The target was a bacterial thiol-disulfide isomerase or thioredoxin: MKKITLILVSFLFFACKAQEKTAFSKEVLAAPMVSLSGDDLTFQQLIDNQQGKITVIEVWASWCSDCIKGLPKLKKLQEKHPNANYVFISLDKNQTDWKKGINRFSIKGDHYYVEGGWKSIFAKNIDLDWIPRYIVIDETGKVLIYRAIEADDSRITNVLEN

The starting binder was an antibody Fv: VH: QVQLVQSGAEVKKPGSSVKVSCKASGYTSSAHIIHWVRQAPGQGLEWMGEILPVLGKADYNQRFKGRVTITADESTSTAYMELSSLRSEDTAVYYCAREEMHYGIPGTIWGQGTLVTVSS VL: DIVMTQTPLSLSVTPGQPASISCRSSQSLLRRNEDYDLHWYLQKPGQSPQLLIYEVSNLASGVPDRFSGSGSGTDFTLKISRVEAEDVGVYYCMQDLQTTQTFGQGTKLEIK

Numbering is sequential along each chain; antibody residues are marked heavy or light, and unmarked residues are the target's. The heavy chain covered a helical surface with a hydrophobic patch of Ile68, Leu71, Pro72 and Phe105, flanked by Arg104. The light chain met a polar stretch from Lys93 to Lys100. Nothing was measured at the bench: the structures and all changes in binding were computed.

In round one, heavy Ala31Ile came out far behind the starting design in the prediction. The alanine, in CDR-H1, lay against Ser65, Ile68 and Lys69, its backbone hydrogen-bonded to Ser65. The variant could not be placed reliably, so crowding by the branched side chain is only an inference.

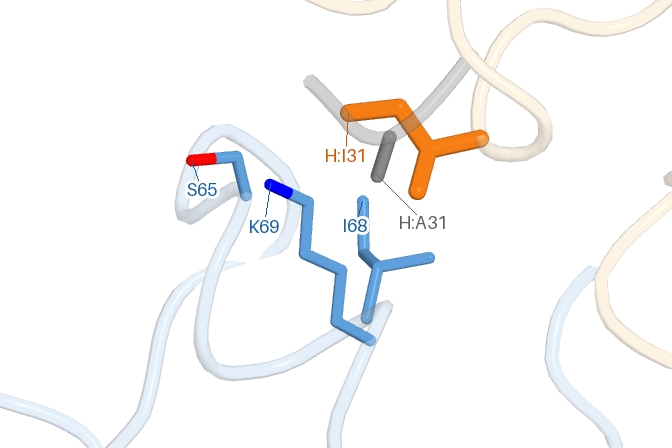
Heavy Ala31Ile beside Ser65, Ile68 and Lys69, with the old side chain gray, the new one orange and target residues blue. In every panel, a dashed line is a polar contact in that particular model; only those that persist from model to model count as bonds in the text.

Light Asp37Gln, in CDR-L1, was a much poorer predicted binder. The aspartate had formed a salt bridge with Lys100 while sitting near the like-charged Asp97. A neutral amide would remove both attraction and repulsion, but the modelled complex was too uncertain to show what followed.

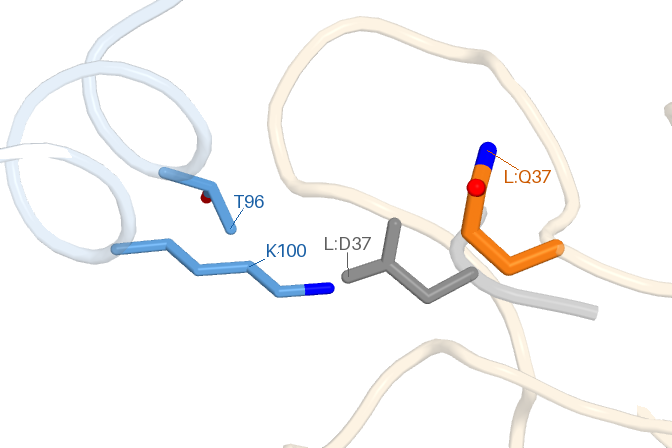
Light Asp37Gln with the target's Thr96 and Lys100.

Heavy Glu99Asp, in CDR-H3, fell far behind in the prediction. Heavy Glu99 and heavy Glu50 both formed salt bridges with Arg104. Aspartate keeps the charge but is one methylene shorter, so reach may have mattered, although there was no dependable structure to confirm it.

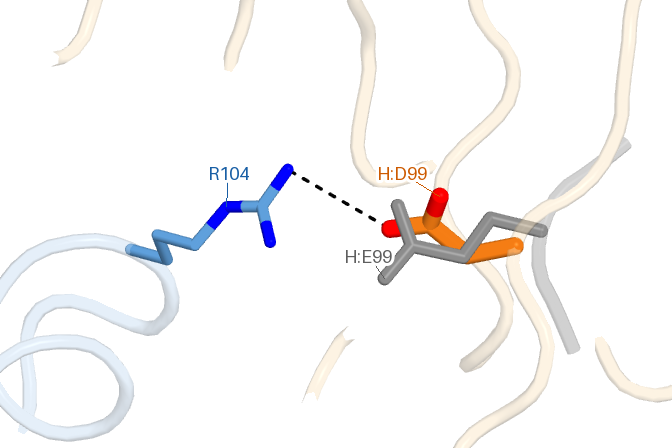
Heavy Glu99Asp with the target's Arg104.

Round four, heavy Ala31Met, gave a far poorer predicted binder, with no trustworthy placement on the target. Methionine is flexible and unbranched, yet it fared like isoleucine, suggesting that size itself was the difficulty against Ser65, Ile68 and Lys69.

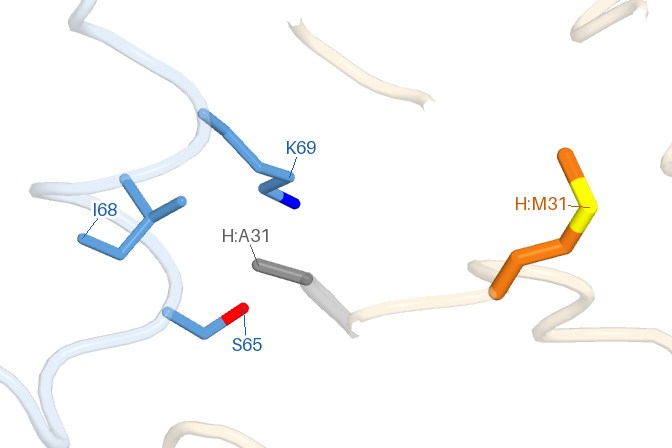
Heavy Ala31Met, laid onto the earlier design's pose, beside Ser65, Ile68 and Lys69.

With heavy Leu55Glu, in CDR-H2, the design dropped far behind in the prediction. The leucine had rested against Leu71, Pro72 and Lys75. The variant's position was uncertain, but a carboxylate on this largely nonpolar surface would probably pay a desolvation cost that the nearby lysine could not repay.

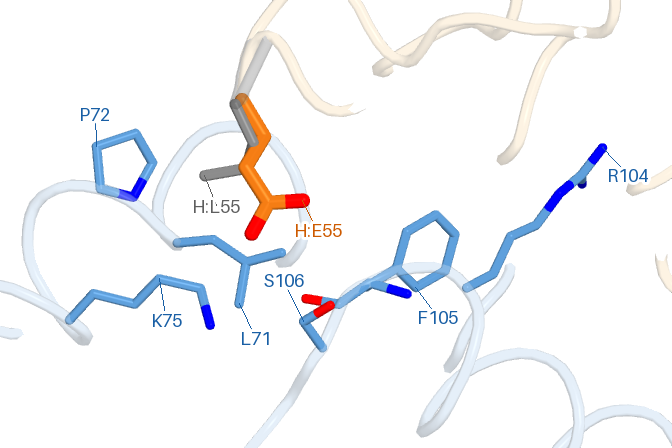
Heavy Leu55Glu, laid onto the earlier design's pose, near Leu71, Pro72, Lys75 and Phe105.

Heavy Lys57Asn, in the same loop, made a much poorer predicted binder. The lysine lay along Arg104 and Ser106 and hydrogen-bonded to the Arg104 backbone. Asparagine may be too short to do both, though no reliable arrangement emerged to show this.

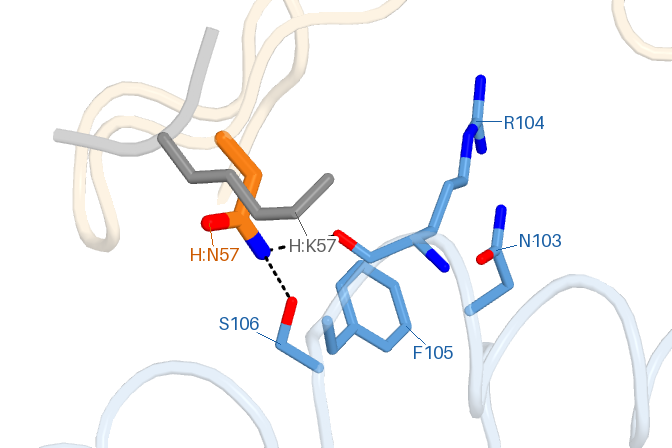
Heavy Lys57Asn with the target's Asn103, Arg104, Phe105 and Ser106.

Heavy Met101Leu, in CDR-H3, came out about level in the prediction. Methionine touched Ser65 and Phe105, whereas leucine kept only Phe105, so hydrophobic contact with the aromatic ring seemed the more important part. The starting design remained the parent sequence.

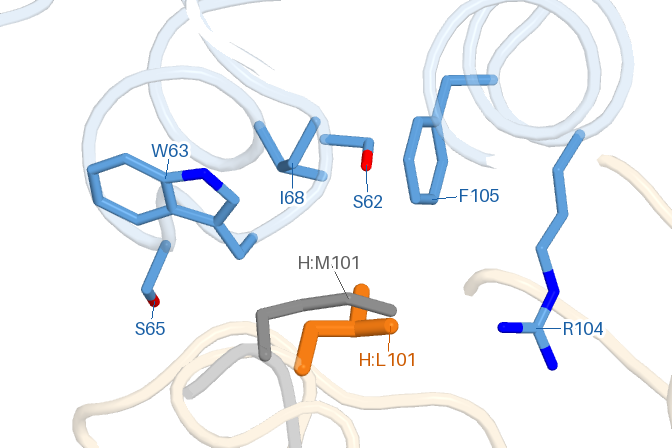
Heavy Met101Leu among target residues including Ser65, Ile68 and Phe105.

In round eight, light Arg32Ser came out ahead in the prediction. This CDR-L1 arginine had leaned on Gln95; serine instead sat against Asn94 and hydrogen-bonded to it, while the backbone of light Arg31 gained a hydrogen bond to Thr96. A small polar residue plausibly let the loop settle more closely on the target. The variant became the parent sequence.

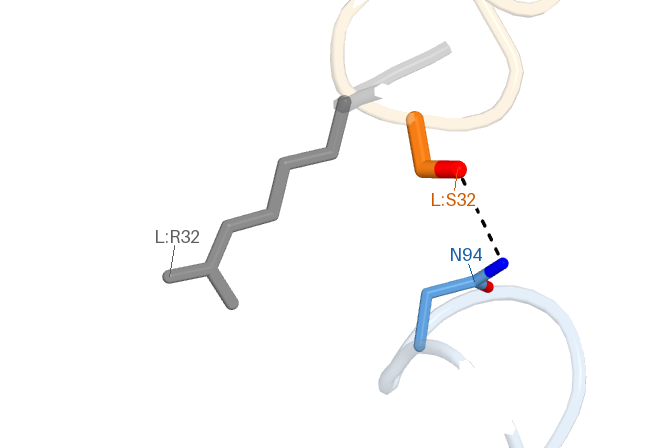
Light Arg32Ser beside Asn94, with the old binder laid onto the new pose.

Heavy Ser29Phe, in CDR-H1, was a far poorer predicted binder than that parent sequence. The serine's backbone had hydrogen-bonded to Lys69, but phenylalanine found no lasting contact. Heavy Ala31 also lost its bond to Ser65 and its contact with Lys69, and heavy Leu55 left Pro72. The bulky ring apparently disturbed the seating of both loops.

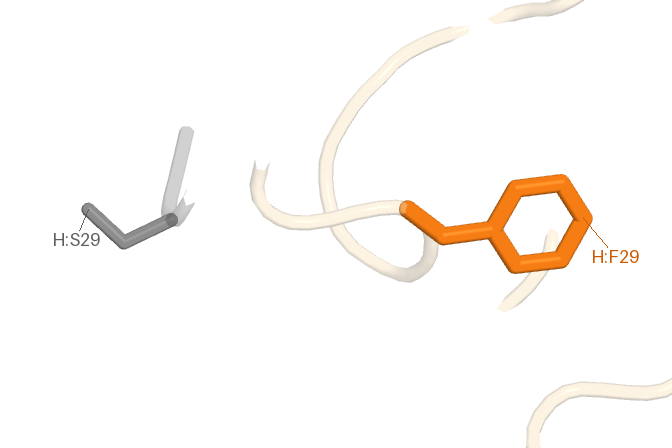
Heavy Ser29Phe, with the old binder laid onto the new pose and no target residue near enough to draw.

Light Arg31Lys moved the design far ahead in the prediction. Lysine kept arginine's salt bridge with Asp97 and its contact with Thr96, though not its backbone hydrogen bond. The gains lay elsewhere: light Ser32 gave up packing against Asn94 but bonded to the Gln95 backbone and, through its own backbone, to Thr96, while heavy Met101 reached Ile68. The slimmer cation may have allowed a better fit while preserving the charge pair. This substitution joined light Arg32Ser in the parent sequence.

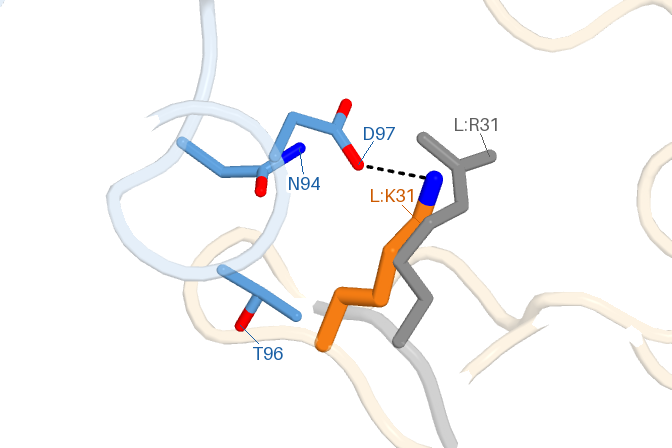
Light Arg31Lys with the target's Asn94, Thr96 and Asp97.

Heavy Gly104Gln, in CDR-H3, left predicted binding essentially unchanged and was not kept. Glycine had no consistent partner, whereas glutamine hydrogen-bonded to the side chain and backbone of Ser62 and lay against Trp63. However, heavy Met101 lost Ser65, heavy Tyr103 lost Trp63, and light Asp35 lost its salt bridge with Lys93. The gains and losses seem to have cancelled.

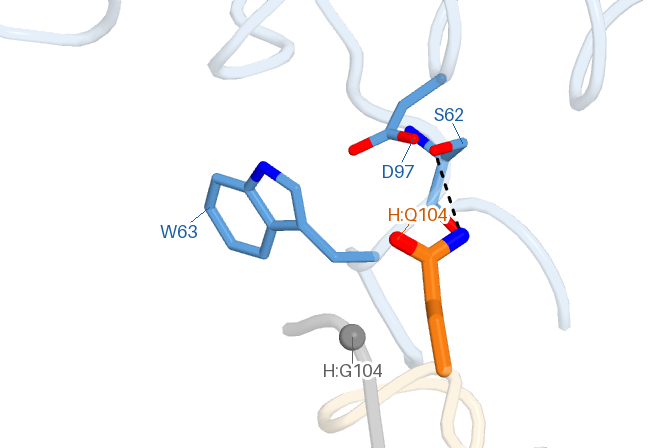
Heavy Gly104Gln near Ser62, Trp63 and Asp97, with the old binder laid onto the new pose.

Round twelve repeated heavy Ala31Ile on the current parent sequence, and it came out behind in the prediction, by less than before. Isoleucine touched Lys69 as well as Ser65 and Ile68, but its backbone no longer bonded to Ser65, nor that of heavy Ser29 to Lys69. This supported the idea that extra bulk displaces the CDR-H1 main chain.

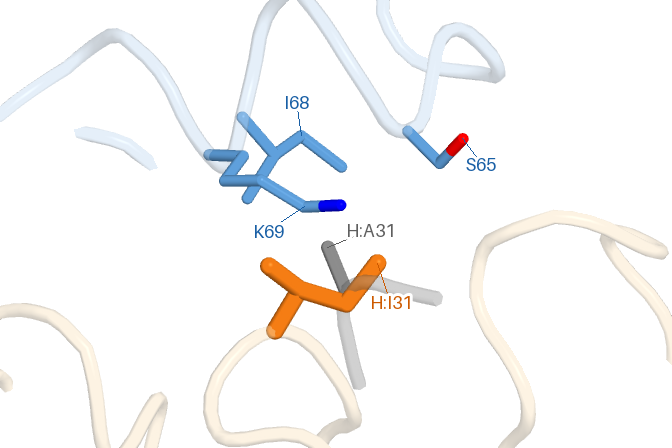
Heavy Ala31Ile with the target's Ser65, Ile68 and Lys69.

Light Asn33Asp, in CDR-L1, yielded a poorer predicted binder. Asparagine had touched and hydrogen-bonded to Asn94; aspartate held no stable contact. Light Ser32 picked up Asn94 but lost the Gln95 backbone, and heavy Leu52 lost Ile68. Since the two side chains are nearly identical in shape, the missing amide donor or the added charge was the likely cause.

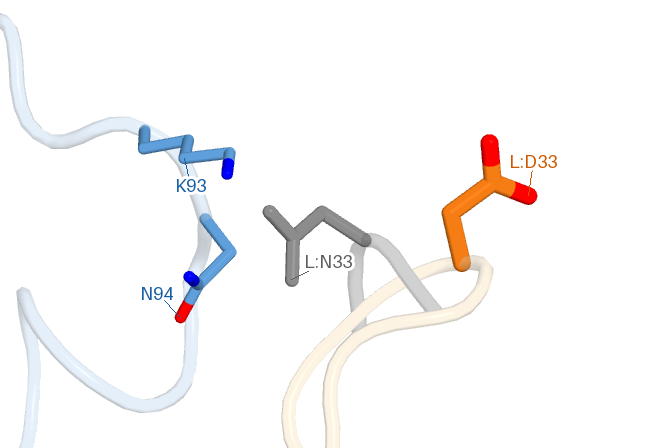
Light Asn33Asp with the target's Lys93 and Asn94.

The prediction put heavy Met101Gly behind the parent sequence. Where methionine had spanned Ser65, Ile68 and Phe105, glycine only grazed Trp63 and Ser65. Heavy His102 gained contact with Trp63, but the backbone bonds from heavy Ser29 and heavy Ala31 disappeared. Given that leucine had been tolerated, the position appeared to need hydrophobic bulk more than methionine specifically.

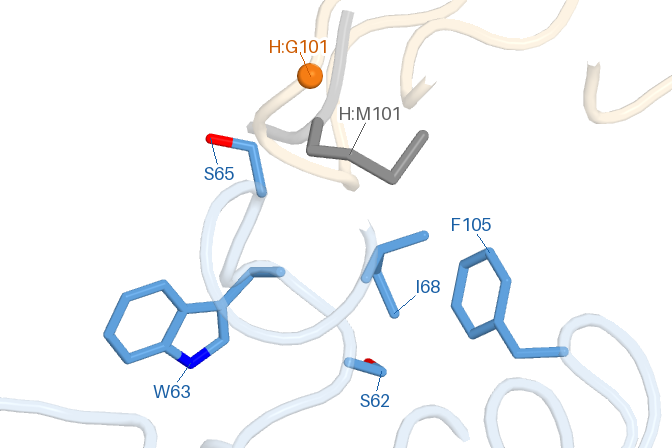
Heavy Met101Gly among Ser62, Trp63, Ser65, Ile68 and Phe105.

Heavy Tyr103Thr, in CDR-H3, was a poorer predicted binder. The tyrosine lay against Trp63 and Lys93, while threonine made no persistent contact, and the salt bridge from light Glu55 to Lys93 was lost too. The ring probably both covered the tryptophan and steadied the lysine for its acidic partner.

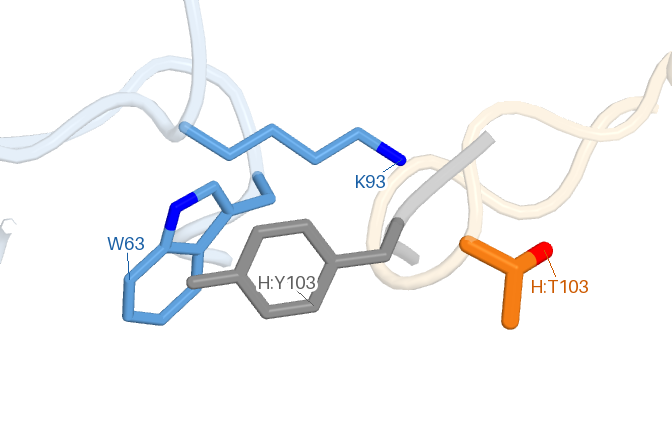
Heavy Tyr103Thr with the target's Trp63 and Lys93.

In round sixteen, heavy Ala31Asp fell behind in the prediction. Aspartate hydrogen-bonded to Ser65 through its side chain and added contact with Lys69, but the backbone bonds from this position and heavy Ser29 were gone, as was the contact of heavy Leu52 with Ile68. A polar replacement thus seemed to share the size problem of the nonpolar ones.

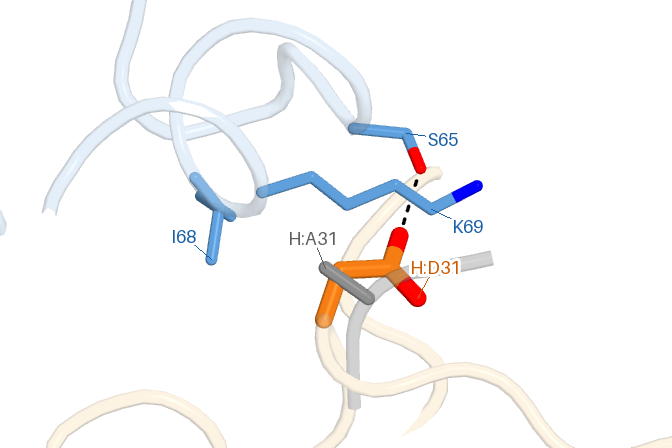
Heavy Ala31Asp with the target's Ser65, Ile68 and Lys69.

Light Asp37Met produced a much poorer predicted binder. In this parent sequence the aspartate no longer bridged to Lys100 and merely sat near Asp97, so replacing it might have looked harmless. Methionine found no regular partner, light Ser32 lost its hydrogen bonds with Thr96, and heavy Met101 lost Ser65. The aspartate's own contacts do not explain so large a loss; with the glutamine result, it suggests a role in organizing CDR-L1.

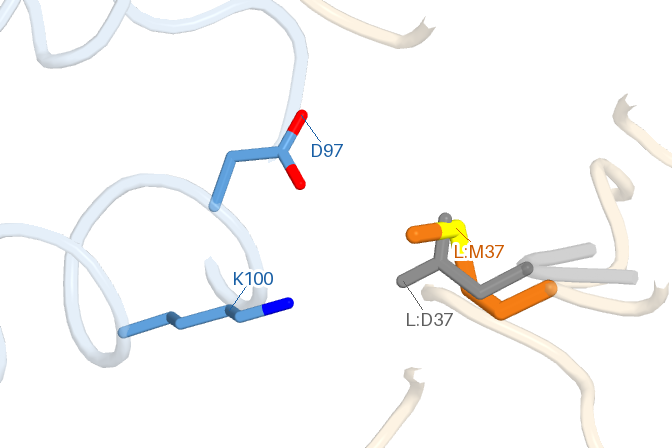
Light Asp37Met with the target's Asp97 and Lys100.

The best design carried light Arg31Lys + light Arg32Ser and was a far better predicted binder than the start: VH: QVQLVQSGAEVKKPGSSVKVSCKASGYTSSAHIIHWVRQAPGQGLEWMGEILPVLGKADYNQRFKGRVTITADESTSTAYMELSSLRSEDTAVYYCAREEMHYGIPGTIWGQGTLVTVSS VL: DIVMTQTPLSLSVTPGQPASISCRSSQSLLKSNEDYDLHWYLQKPGQSPQLLIYEVSNLASGVPDRFSGSGSGTDFTLKISRVEAEDVGVYYCMQDLQTTQTFGQGTKLEIK

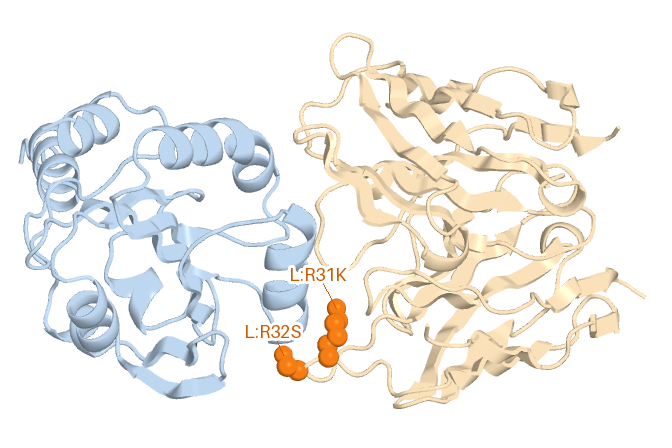
The whole final complex, with the target pale blue, the binder pale orange and the side chains that differ from the start as orange spheres.

Against this target, the predictions favored hydrophobic side chains over the helical patch, supplied by heavy Leu52, heavy Val54, heavy Leu55 and methionine or leucine at heavy 101, with the ring of heavy Tyr103 against Trp63 and Lys93. Around Arg104 they favored long charged residues: heavy Glu99, alongside heavy Glu50, for its side chain, and heavy Lys57 for its backbone. CDR-H1 did best with small residues at heavy 29 and 31, where the main chain made the hydrogen bonds.

On the polar stretch, the predictions preferred light Lys31 opposite Asp97, a small hydrogen-bonding serine at light 32 and an amide at light 33, with light Asp37 retained despite the nearby like charge. They argued against adding bulk in CDR-H1, putting an acid on the hydrophobic patch, or cutting back the side chains that reached Arg104, Phe105 and Trp63. New contacts brought no predicted benefit when they came at the expense of the CDR-H1 backbone hydrogen bonds.